Antibody Fv designs against a biotin/lipoyl-binding carrier protein

Our target is a biotin/lipoyl-binding carrier protein from Micrococcaceae.

Target sequence: MAETIAADMGANVWKILVAPGDKVEEDDVFMILEAMKMEIPVTAEDSGTVLSIDVAEGDVVAPGQALIQFESE

Starting Fv, with heavy (H:) and light (L:) chains each numbered sequentially: VH: QVQLQQPGAELVKPGASVKVSCKASGYTSTDYFIYWVKQRPGQGLEWIGRIYVDIGMRNYNQKFKGKATLTVDKSSSTAYMQLSSLTSEDSAVYYCAIGGLDLGGAMAYWGQGTSVTVSS VL: DIVMTQSQKFMSTSVGDRVSVTCKASQNVKSYLAWYQQKPGQSPKALIYSASTRFSGVPDRFTGSGSGTDFTLTISNVQSEDLAEYFCQQGYDSPFTFGAGTKLELK

Computed backbone of the complex, before any changes:
């Protein structure tokens, strides 16, 4: 089931740890965002496959902004 | 200077497991991937997977899922690849390599390789 | 999996020549393309990342070019120490795959 993983809040994209085609398990980390000097991991809620990555390291994202297209199992 | 130290050779029996170490030195952060690559004579290079040292996030080539298990001991800067249920197809040279997040999957520094020989 | 094709398995050259090693991806990999040099009995040595950026310490006679699916490593003024096998590798789509290699030989 395809879904969009979106930012919950405004943040900087600090580190991207996956590439398209990567398979992940529940709680695996897609990327780390940074806001107000805090690290905010974006994690998988279910096992699945990364379809695409909508952002680059260094980007500033707004609440609701697409980060990753994901195919949950 | 960045160096990756691997054991030179491992001789193992079919059906057993082997754990290949890769100790990084001269690299001052944990913000990098350790990659693992297989090379057999007359065959090219095969990407096995990678592990992000800081938090242990790992990604596998699905062909090696179940064959290879990647771990890291952050305190000793040592990554490990365990190969299980060994067969003659697993006989190869195995490299570890360091790649930063900004290198687009490229591998900047390579170990000398570990020659794994599976024989009865 | 993205297939990386190096159509020339062997290339013969002379010292001082200019040679081009080609690499074609089966799908668009943008600029996520690396080049490696491997000499007999040694581990690979990184040359180029992001299609065209040299790693530190790599002589400027090594030039990477291309994007998308077609990539070239050009070696100008070939030296005897450049006799090696050259591999391309894409880092765009997992698993990150390598070309089969091109061996550069002296005439």
């Amino acid at each position: 089931m395809a879904e969009t993983i979106a930012a919950d809040m405004g943040a900087n994209v600090w580190k991207i740890l996956v590439a398209p085609g990567d398979k992940v398990e529940e709680d695996d980390v897609f990327m780390i965002l940074e806001a107000m000097k805090m690290e905010i991991p974006v994690t998988a809620e279910d096992s699945g496959t990364v379809l695409s990555i909508d952002v680059a390291e260094g980007d500033v994202v707004a609440p609701g902004q697409a980060l990753i297209q994901f195919e949950s199992e | 200077q960045v160096q990756l130290q691997q054991p030179g050779a491992e001789l193992v029996k079919p059906g057993a497991s082997v754990k290949v170490s890769c100790k990084a030195s001269g690299y001052t952060s944990t913000d990098y991937f350790i990659y693992w690559v297989k090379q057999r004579p007359g065959q090219g290079l095969e990407w096995i997977g990678r592990i992000y040292v800081d938090i242990g996030m790992r990604n596998y080539n699905q062909k090696f899922k179940g064959k290879a298990t990647l771990t890291v001991d952050k305190s000793s800067s040592t990554a490990y690849m365990q190969l299980s249920s060994l067969t003659s197809e697993d006989s190869a040279v195995y490299y570890c390599a360091i790649g930063g997040l900004d290198l687009g999957g490229a591998m900047a520094y390579w170990g000398q390789g570990t020659s794994v020989t599976v024989s009865s | 999996d993205i297939v990386m094709t190096q159509s020339q398995k062997f290339m013969s050259t002379s010292v001082g020549d200019r040679v081009s090693v080609t690499c074609k991806a089966s799908q668009n990999v943008k600029s996520y393309l690396a080049w490696y040099q491997q000499k007999p009995g040694q581990s690979p040595k990184a040359l180029i990342y992001s299609a065209s950026t040299r790693f530190s310490g790599v002589p400027d006679r090594f030039t990477g070019s291309g994007s998308g699916t077609d990539f070239t490593l050009t070696i100008s003024n070939v030296q005897s120490e450049d006799l090696a096998e050259y591999f391309c590798q894409q880092g765009y789509d997992s698993p990150f795959t390598f070309g089969a290699g091109t061996k550069l030989e002296l005439k």

Every structure and binding outcome here is a computer prediction rather than a measurement.

Candidate 1. We begin with H:Gly104 to Asn in CDR-H3, where the glycine makes no lasting contact with the target. Incorporating this change is predicted to boost affinity, so we have a new parent sequence. The asparagine makes no lasting contact either, but H:Ile55 now reaches target Leu17. Any benefit is probably indirect, perhaps through a less flexible loop.

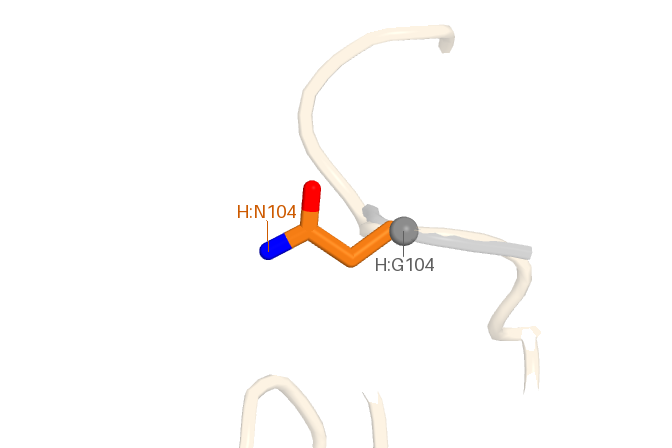
H:Gly104 to Asn, with old in gray and new in orange, and no target residue (blue in these close-ups) near enough to draw. In every panel, a dashed line is a polar contact in that particular model; the text goes by what most predictions agree on, which may be fewer bonds.

Candidate 2. Next come H:Ile55 to Ala and H:Leu101 to Phe. The isoleucine, in CDR-H2, rests against target Leu17 and Val29, and the leucine, in CDR-H3, against target Lys15 and Glu57. When these changes are applied, predicted binding weakens sharply, and the model cannot place the antibody reliably. Lost hydrophobic contact or crowding by the ring could each be responsible.

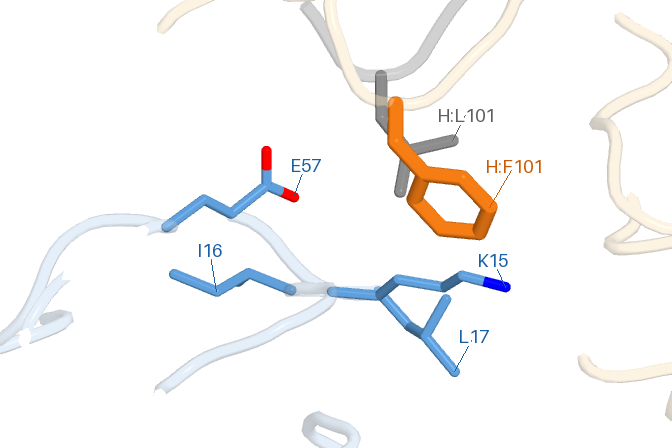
H:Leu101 to Phe, with target Lys15, Ile16, Leu17 and Glu57.

Candidate 3. Here we combine H:Phe33 to Ile, H:Ile55 to Val and H:Leu101 to Phe. The original CDR-H1 phenylalanine lies against target Leu17, and the other two residues touch the target as just described. This binder is predicted to underperform the parent sequence by far, with no dependable binding geometry. All three positions stay hydrophobic, which suggests that shape matters too, though we cannot single out one change.

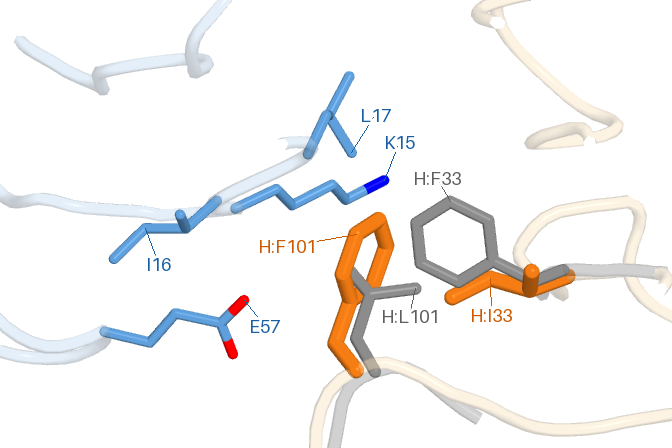
H:Leu101 to Phe and H:Phe33 to Ile, overlaid on the earlier pose, with target Lys15, Ile16, Leu17 and Glu57.

Candidate 4. Now take H:Phe33 to Gln, H:Arg50 to Asn and H:Ile55 to Phe. H:Phe33 and H:Ile55 both touch target Leu17, the latter also Val29, while H:Arg50 in CDR-H2 only grazes target Leu17, Val18, Ala19 and Asp22. Incorporating the three is expected to reduce affinity greatly. No trustworthy complex emerges, possibly because we have remodelled much of what surrounds target Leu17 and removed a positive charge near Asp22.

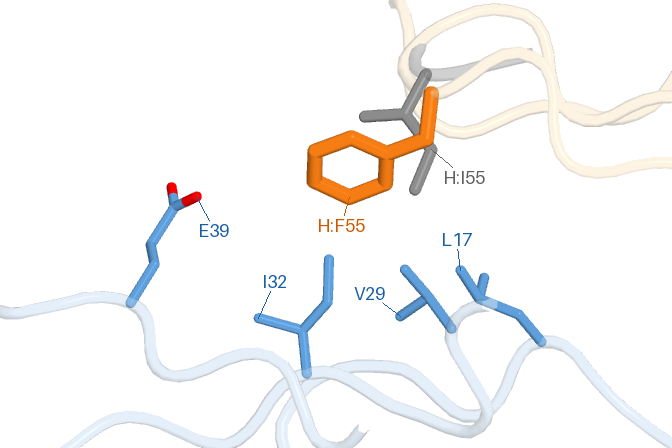
H:Ile55 to Phe, overlaid on the earlier pose, with target Leu17, Val29, Ile32 and Glu39.

Candidate 5. Within CDR-H2, we change H:Tyr52 to His and H:Asn59 to Arg. The tyrosine hydrogen-bonds to target Lys15 and leans on Leu17, and the asparagine sits against target Asp22. With both applied, modelled binding becomes much weaker, and the antibody's placement is uncertain. An arginine near an aspartate sounds attractive, but it may be too long, or histidine may cover the leucine poorly.

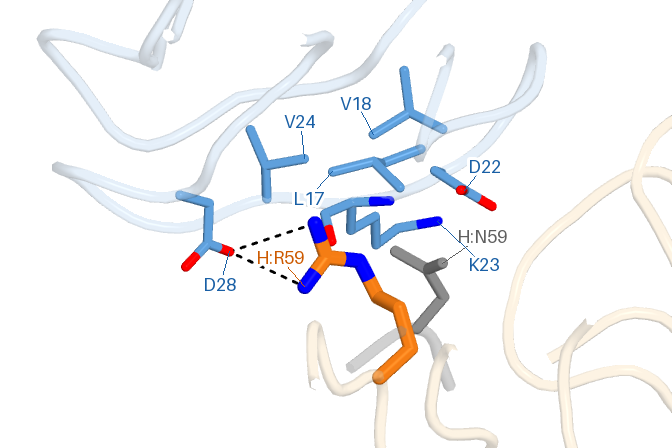
H:Asn59 to Arg, with target Leu17, Asp22, Lys23 and Asp28 among the residues shown.

Candidate 6. Consider H:Ile55 to Leu alone, at the position touching target Leu17 and Val29. This binder is predicted to underperform the parent sequence. The leucine keeps only Val29, and although H:Leu101 picks up target Leu17, H:Tyr52 loses its hydrogen bond to target Lys15. Moving the side chain's branch point seems to disturb the fit in this setting.

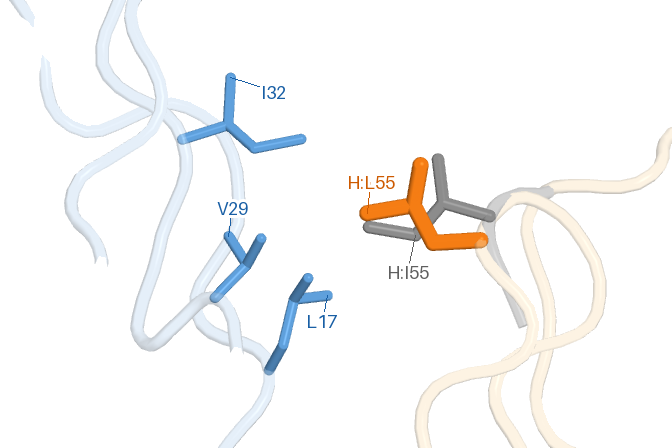
H:Ile55 to Leu, with target Leu17, Val29 and Ile32.

Candidate 7. We turn to H:Arg50 to Lys, where the arginine lightly brushes target Leu17, Val18, Ala19 and Asp22. Incorporating lysine is predicted to reduce affinity substantially. Yet it hydrogen-bonds to the target Leu17 backbone and forms a salt bridge with Asp22, and H:Asn59 gains a hydrogen bond to the target Lys23 backbone. H:Ile55 does lose target Leu17, but the contacts hardly explain so large a drop. Arginine's broad, flat head group may offer something that charge alone does not.

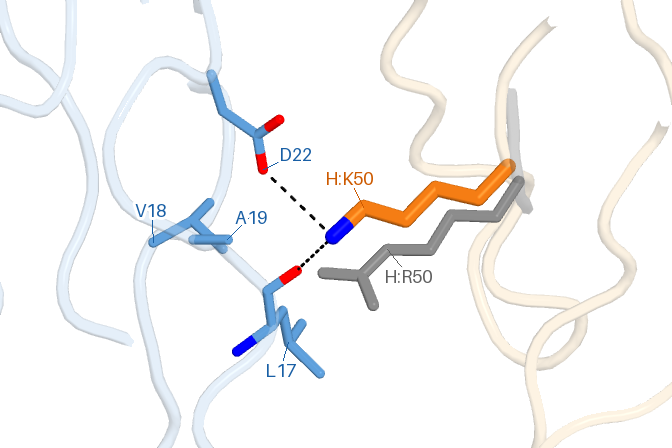
H:Arg50 to Lys, with target Leu17, Val18, Ala19 and Asp22.

Candidate 8. Our next change is H:Phe33 to Leu, replacing the ring that lies against target Leu17. When it is applied, predicted binding weakens drastically, and the model settles on no credible arrangement. Because this change stands alone, we can infer that a smaller aliphatic side chain is a poor substitute for the aromatic face.

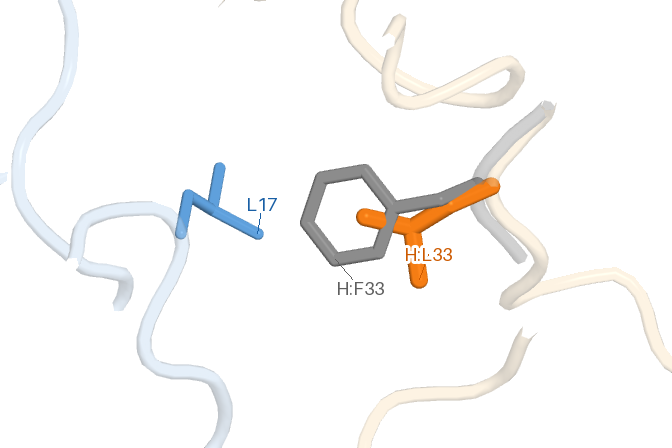
H:Phe33 to Leu, overlaid on the earlier pose, with target Leu17.

Candidate 9. On the light chain, we pair L:Ser31 to Thr with L:Asp93 to Tyr. The CDR-L1 serine has no stable target contact, and the CDR-L3 aspartate just skims target Pro20. This binder is predicted to outbind the parent sequence, and it takes over that role. L:Tyr93 and its neighbour L:Tyr92 now both press against the proline, while L:Thr31 makes no steady contact, and H:Ile55 and H:Met57 let go of target Leu17. Aromatic rings suit proline's nonpolar ring, a plausible reason for the gain, although neither change is tested alone.

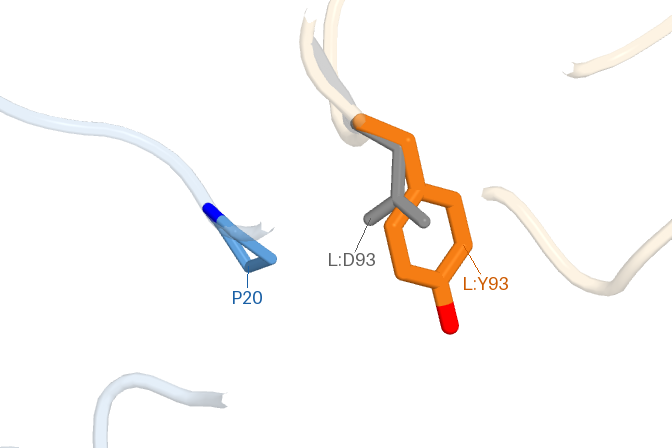
L:Asp93 to Tyr, with target Pro20.

Candidate 10. In CDR-H1 we try H:Ser29 to Asp, where the serine does not steadily engage the target. Incorporating it should leave predicted affinity about the same, and we keep the parent sequence. The aspartate finds no partner either, which probably explains the indifference, though H:Met57 loses contact with target Val29.

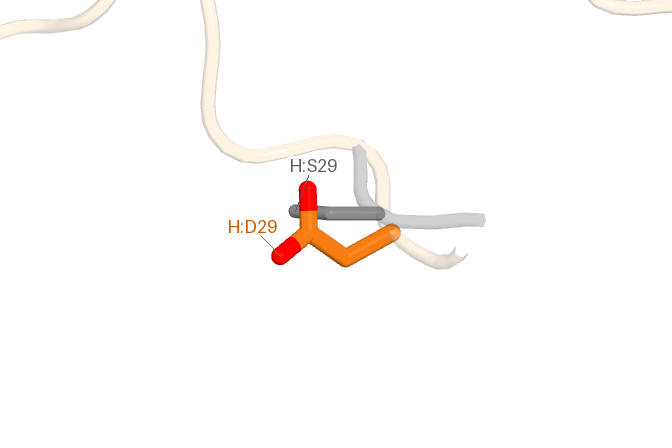
H:Ser29 to Asp, with no target residue near enough to draw.

Candidate 11. Now we make H:Arg50 to Gln, H:Leu101 to Arg and L:Ser94 to Leu. H:Arg50 hydrogen-bonds to the target Leu17 backbone, and H:Leu101 touches target Lys15 and Leu17. L:Ser94, in CDR-L3, nestles against target Gly21 and Asp22, hydrogen-bonding to Asp22 and, backbone to backbone, to Pro20. When these changes are applied, binding is expected to weaken severely, and no reliable complex is found. Lost hydrogen bonds, a positive charge beside target Lys15 and extra bulk in place of serine could all contribute.

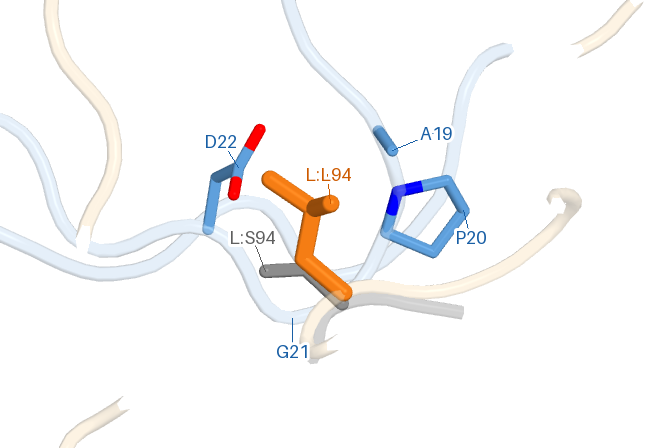
L:Ser94 to Leu, overlaid on the earlier pose, with target Ala19, Pro20, Gly21 and Asp22.

Candidate 12. Back in CDR-H2, we combine H:Ile55 to Leu, H:Gly56 to Ala and H:Arg58 to Lys. Only the isoleucine has a persistent target contact, with Val29. The binder with these changes is predicted to outbind the parent sequence, so we carry all three forward. H:Leu55 keeps target Val29, the other two still make no steady contact, and H:Met57 regains target Leu17. Recall that this leucine alone was unfavorable in candidate 6. Its new neighbours may adjust the loop, or the light-chain changes adopted since may matter.

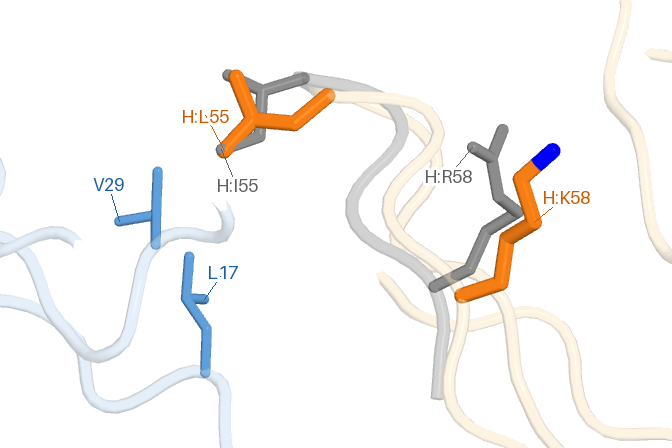
H:Ile55 to Leu and H:Arg58 to Lys, with target Leu17 and Val29.

Candidate 13. Next are H:Leu55 to Glu, H:Met57 to Phe and L:Phe96 to Thr. The leucine touches target Val29, the methionine spans target Leu17, Asp28 and Val29, and the CDR-L3 phenylalanine meets target Ala19. Incorporating this set is predicted to reduce affinity steeply. H:Glu55 and L:Thr96 have no lasting contacts, and H:Phe57 retains only target Leu17. The likely cost is the combined loss of nonpolar contact with target Val29 and Ala19.

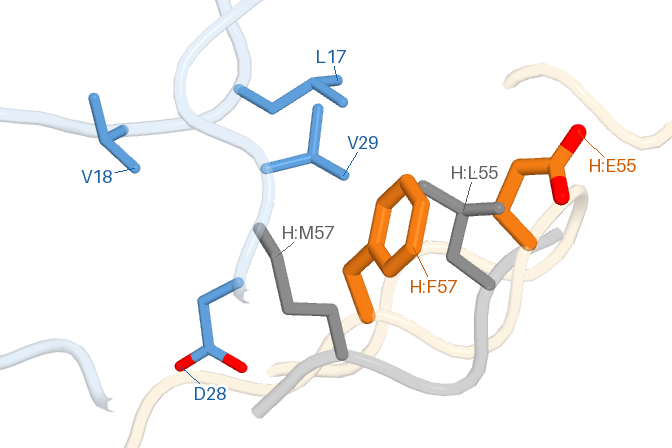
H:Met57 to Phe and H:Leu55 to Glu, with target Leu17, Val18, Asp28 and Val29.

Candidate 14. Here the changes are H:Arg50 to Tyr and H:Tyr52 to Glu. In this parent sequence, the arginine hydrogen-bonds to the target Leu17 backbone and forms a salt bridge with Asp22, while the tyrosine rests on Leu17. With both applied, modelled binding is far weaker, and the docking is unreliable. We have given up a charge pair and put an acid beside a hydrophobic residue, and either might be costly.

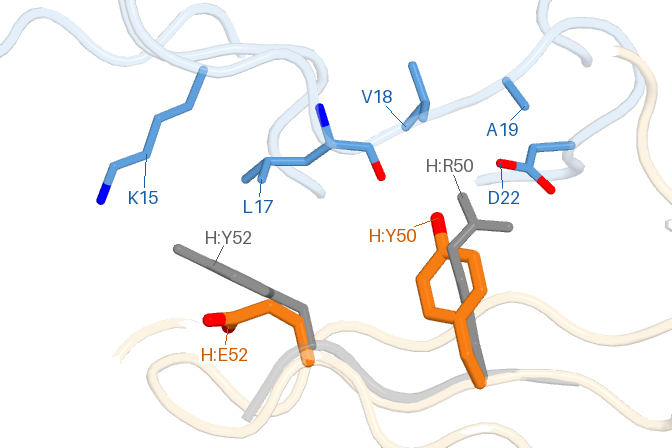
H:Arg50 to Tyr and H:Tyr52 to Glu, overlaid on the earlier pose, with target Lys15, Leu17 and Asp22 among the residues shown.

Candidate 15. We look at H:Leu55 to Gln by itself, where the leucine sits against target Val29. This binder is expected to underperform the parent sequence. The glutamine makes only glancing contact with the valine, presumably because a polar amide is a poor partner for its methyl groups.

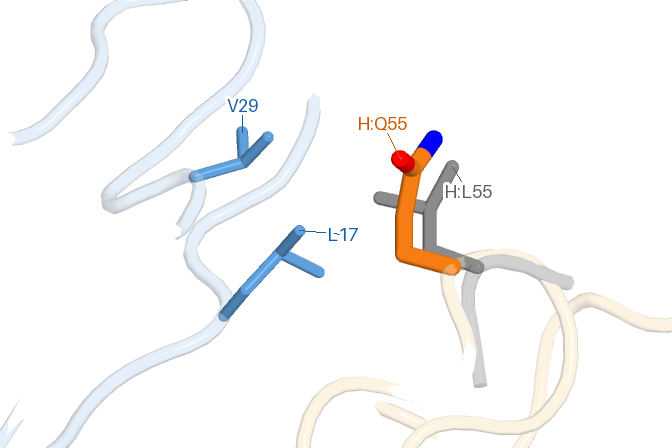
H:Leu55 to Gln, with target Leu17 and Val29.

Candidate 16. Now we take H:Phe33 to Tyr, L:Thr31 to Ser and L:Tyr93 to Met. The phenylalanine contacts target Leu17, the threonine has no steady partner, and the tyrosine contacts target Pro20. Incorporating these is predicted to leave affinity roughly unaltered, so the parent sequence stands. H:Tyr33 hydrogen-bonds to the target Leu17 backbone, L:Met93 still covers the proline, and L:Ser31 stays uninvolved. Keeping a ring at H:33 and a nonpolar surface at L:93 may be enough, though opposing effects could be cancelling.

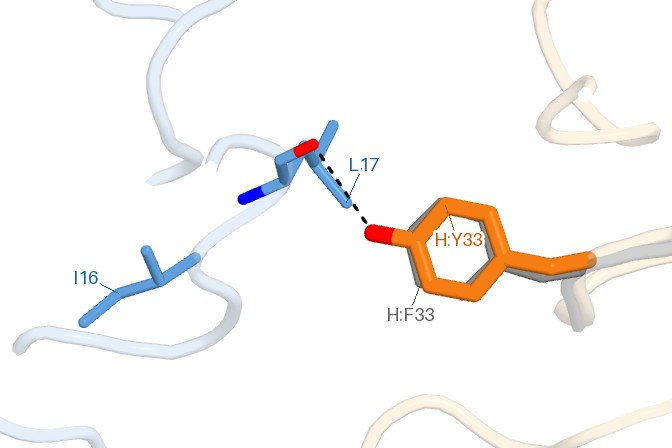
H:Phe33 to Tyr, with target Ile16 and Leu17.

Candidate 17. Consider H:Asn59 to Glu, where the asparagine lies against target Asp22. When this is applied, predicted binding weakens greatly. The glutamate hydrogen-bonds to the target Lys23 backbone, but it also brings its negative charge up against Asp22. The antibody shifts, and H:Phe33 loses target Leu17. Charge repulsion is the likely cause.

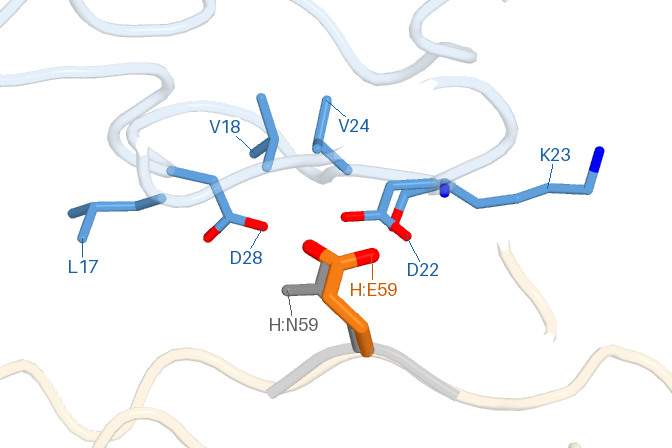
H:Asn59 to Glu, with target Asp22, Lys23, Val24 and Asp28 among the residues shown.

Candidate 18. We change L:Tyr93 to Phe, removing the hydroxyl from a ring that rests on target Pro20. This binder is predicted to roughly match the parent sequence, which we retain. The phenylalanine still lies against the proline, so the hydroxyl appears dispensable.

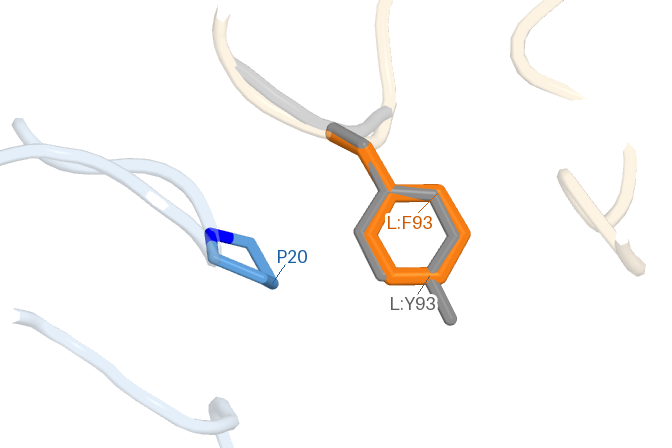
L:Tyr93 to Phe, with target Pro20.

Our best design overall is candidate 12, with a confidently modelled interface and far better predicted binding than the start. It carries H:Ile55 to Leu, H:Gly56 to Ala, H:Arg58 to Lys, H:Gly104 to Asn, L:Ser31 to Thr and L:Asp93 to Tyr.

Final sequence: VH: QVQLQQPGAELVKPGASVKVSCKASGYTSTDYFIYWVKQRPGQGLEWIGRIYVDLAMKNYNQKFKGKATLTVDKSSSTAYMQLSSLTSEDSAVYYCAIGGLDLNGAMAYWGQGTSVTVSS VL: DIVMTQSQKFMSTSVGDRVSVTCKASQNVKTYLAWYQQKPGQSPKALIYSASTRFSGVPDRFTGSGSGTDFTLTISNVQSEDLAEYFCQQGYYSPFTFGAGTKLELK

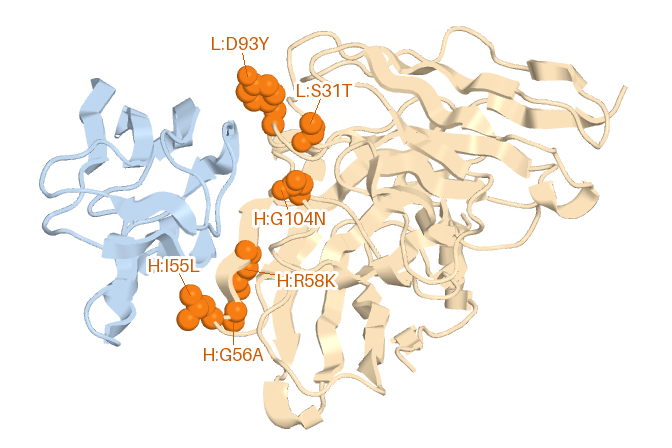
The final complex, with the target pale blue, the binder pale orange and the side chains that differ from the start as orange spheres.

So what does this target want? The predictions favor nonpolar cover for its loop residues. Target Leu17 is surrounded by H:Phe33, H:Tyr52, H:Met57 and H:Leu101, with an aromatic ring preferred at H:33. Target Val29 favors an aliphatic partner at H:55, where the choice of leucine or isoleucine depends on context. Target Ala19 meets L:Phe96, and Pro20 meets L:Tyr92 and a sizeable, largely nonpolar residue at L:93, either tyrosine or phenylalanine and possibly methionine.

Along the target's strands, the predictions favor keeping the polar partners. H:Asp31 forms a salt bridge with target Lys15, and the framework's H:Gln62 touches target Lys23, though neither is varied here. Target Asp22 is met by H:Arg50, H:Asn59 and the small, hydrogen-bonding L:Ser94. The predictions argue against replacing H:Arg50, even with lysine, trading the H:33 ring for leucine, making H:55 polar, or placing an acid at H:59 beside target Asp22.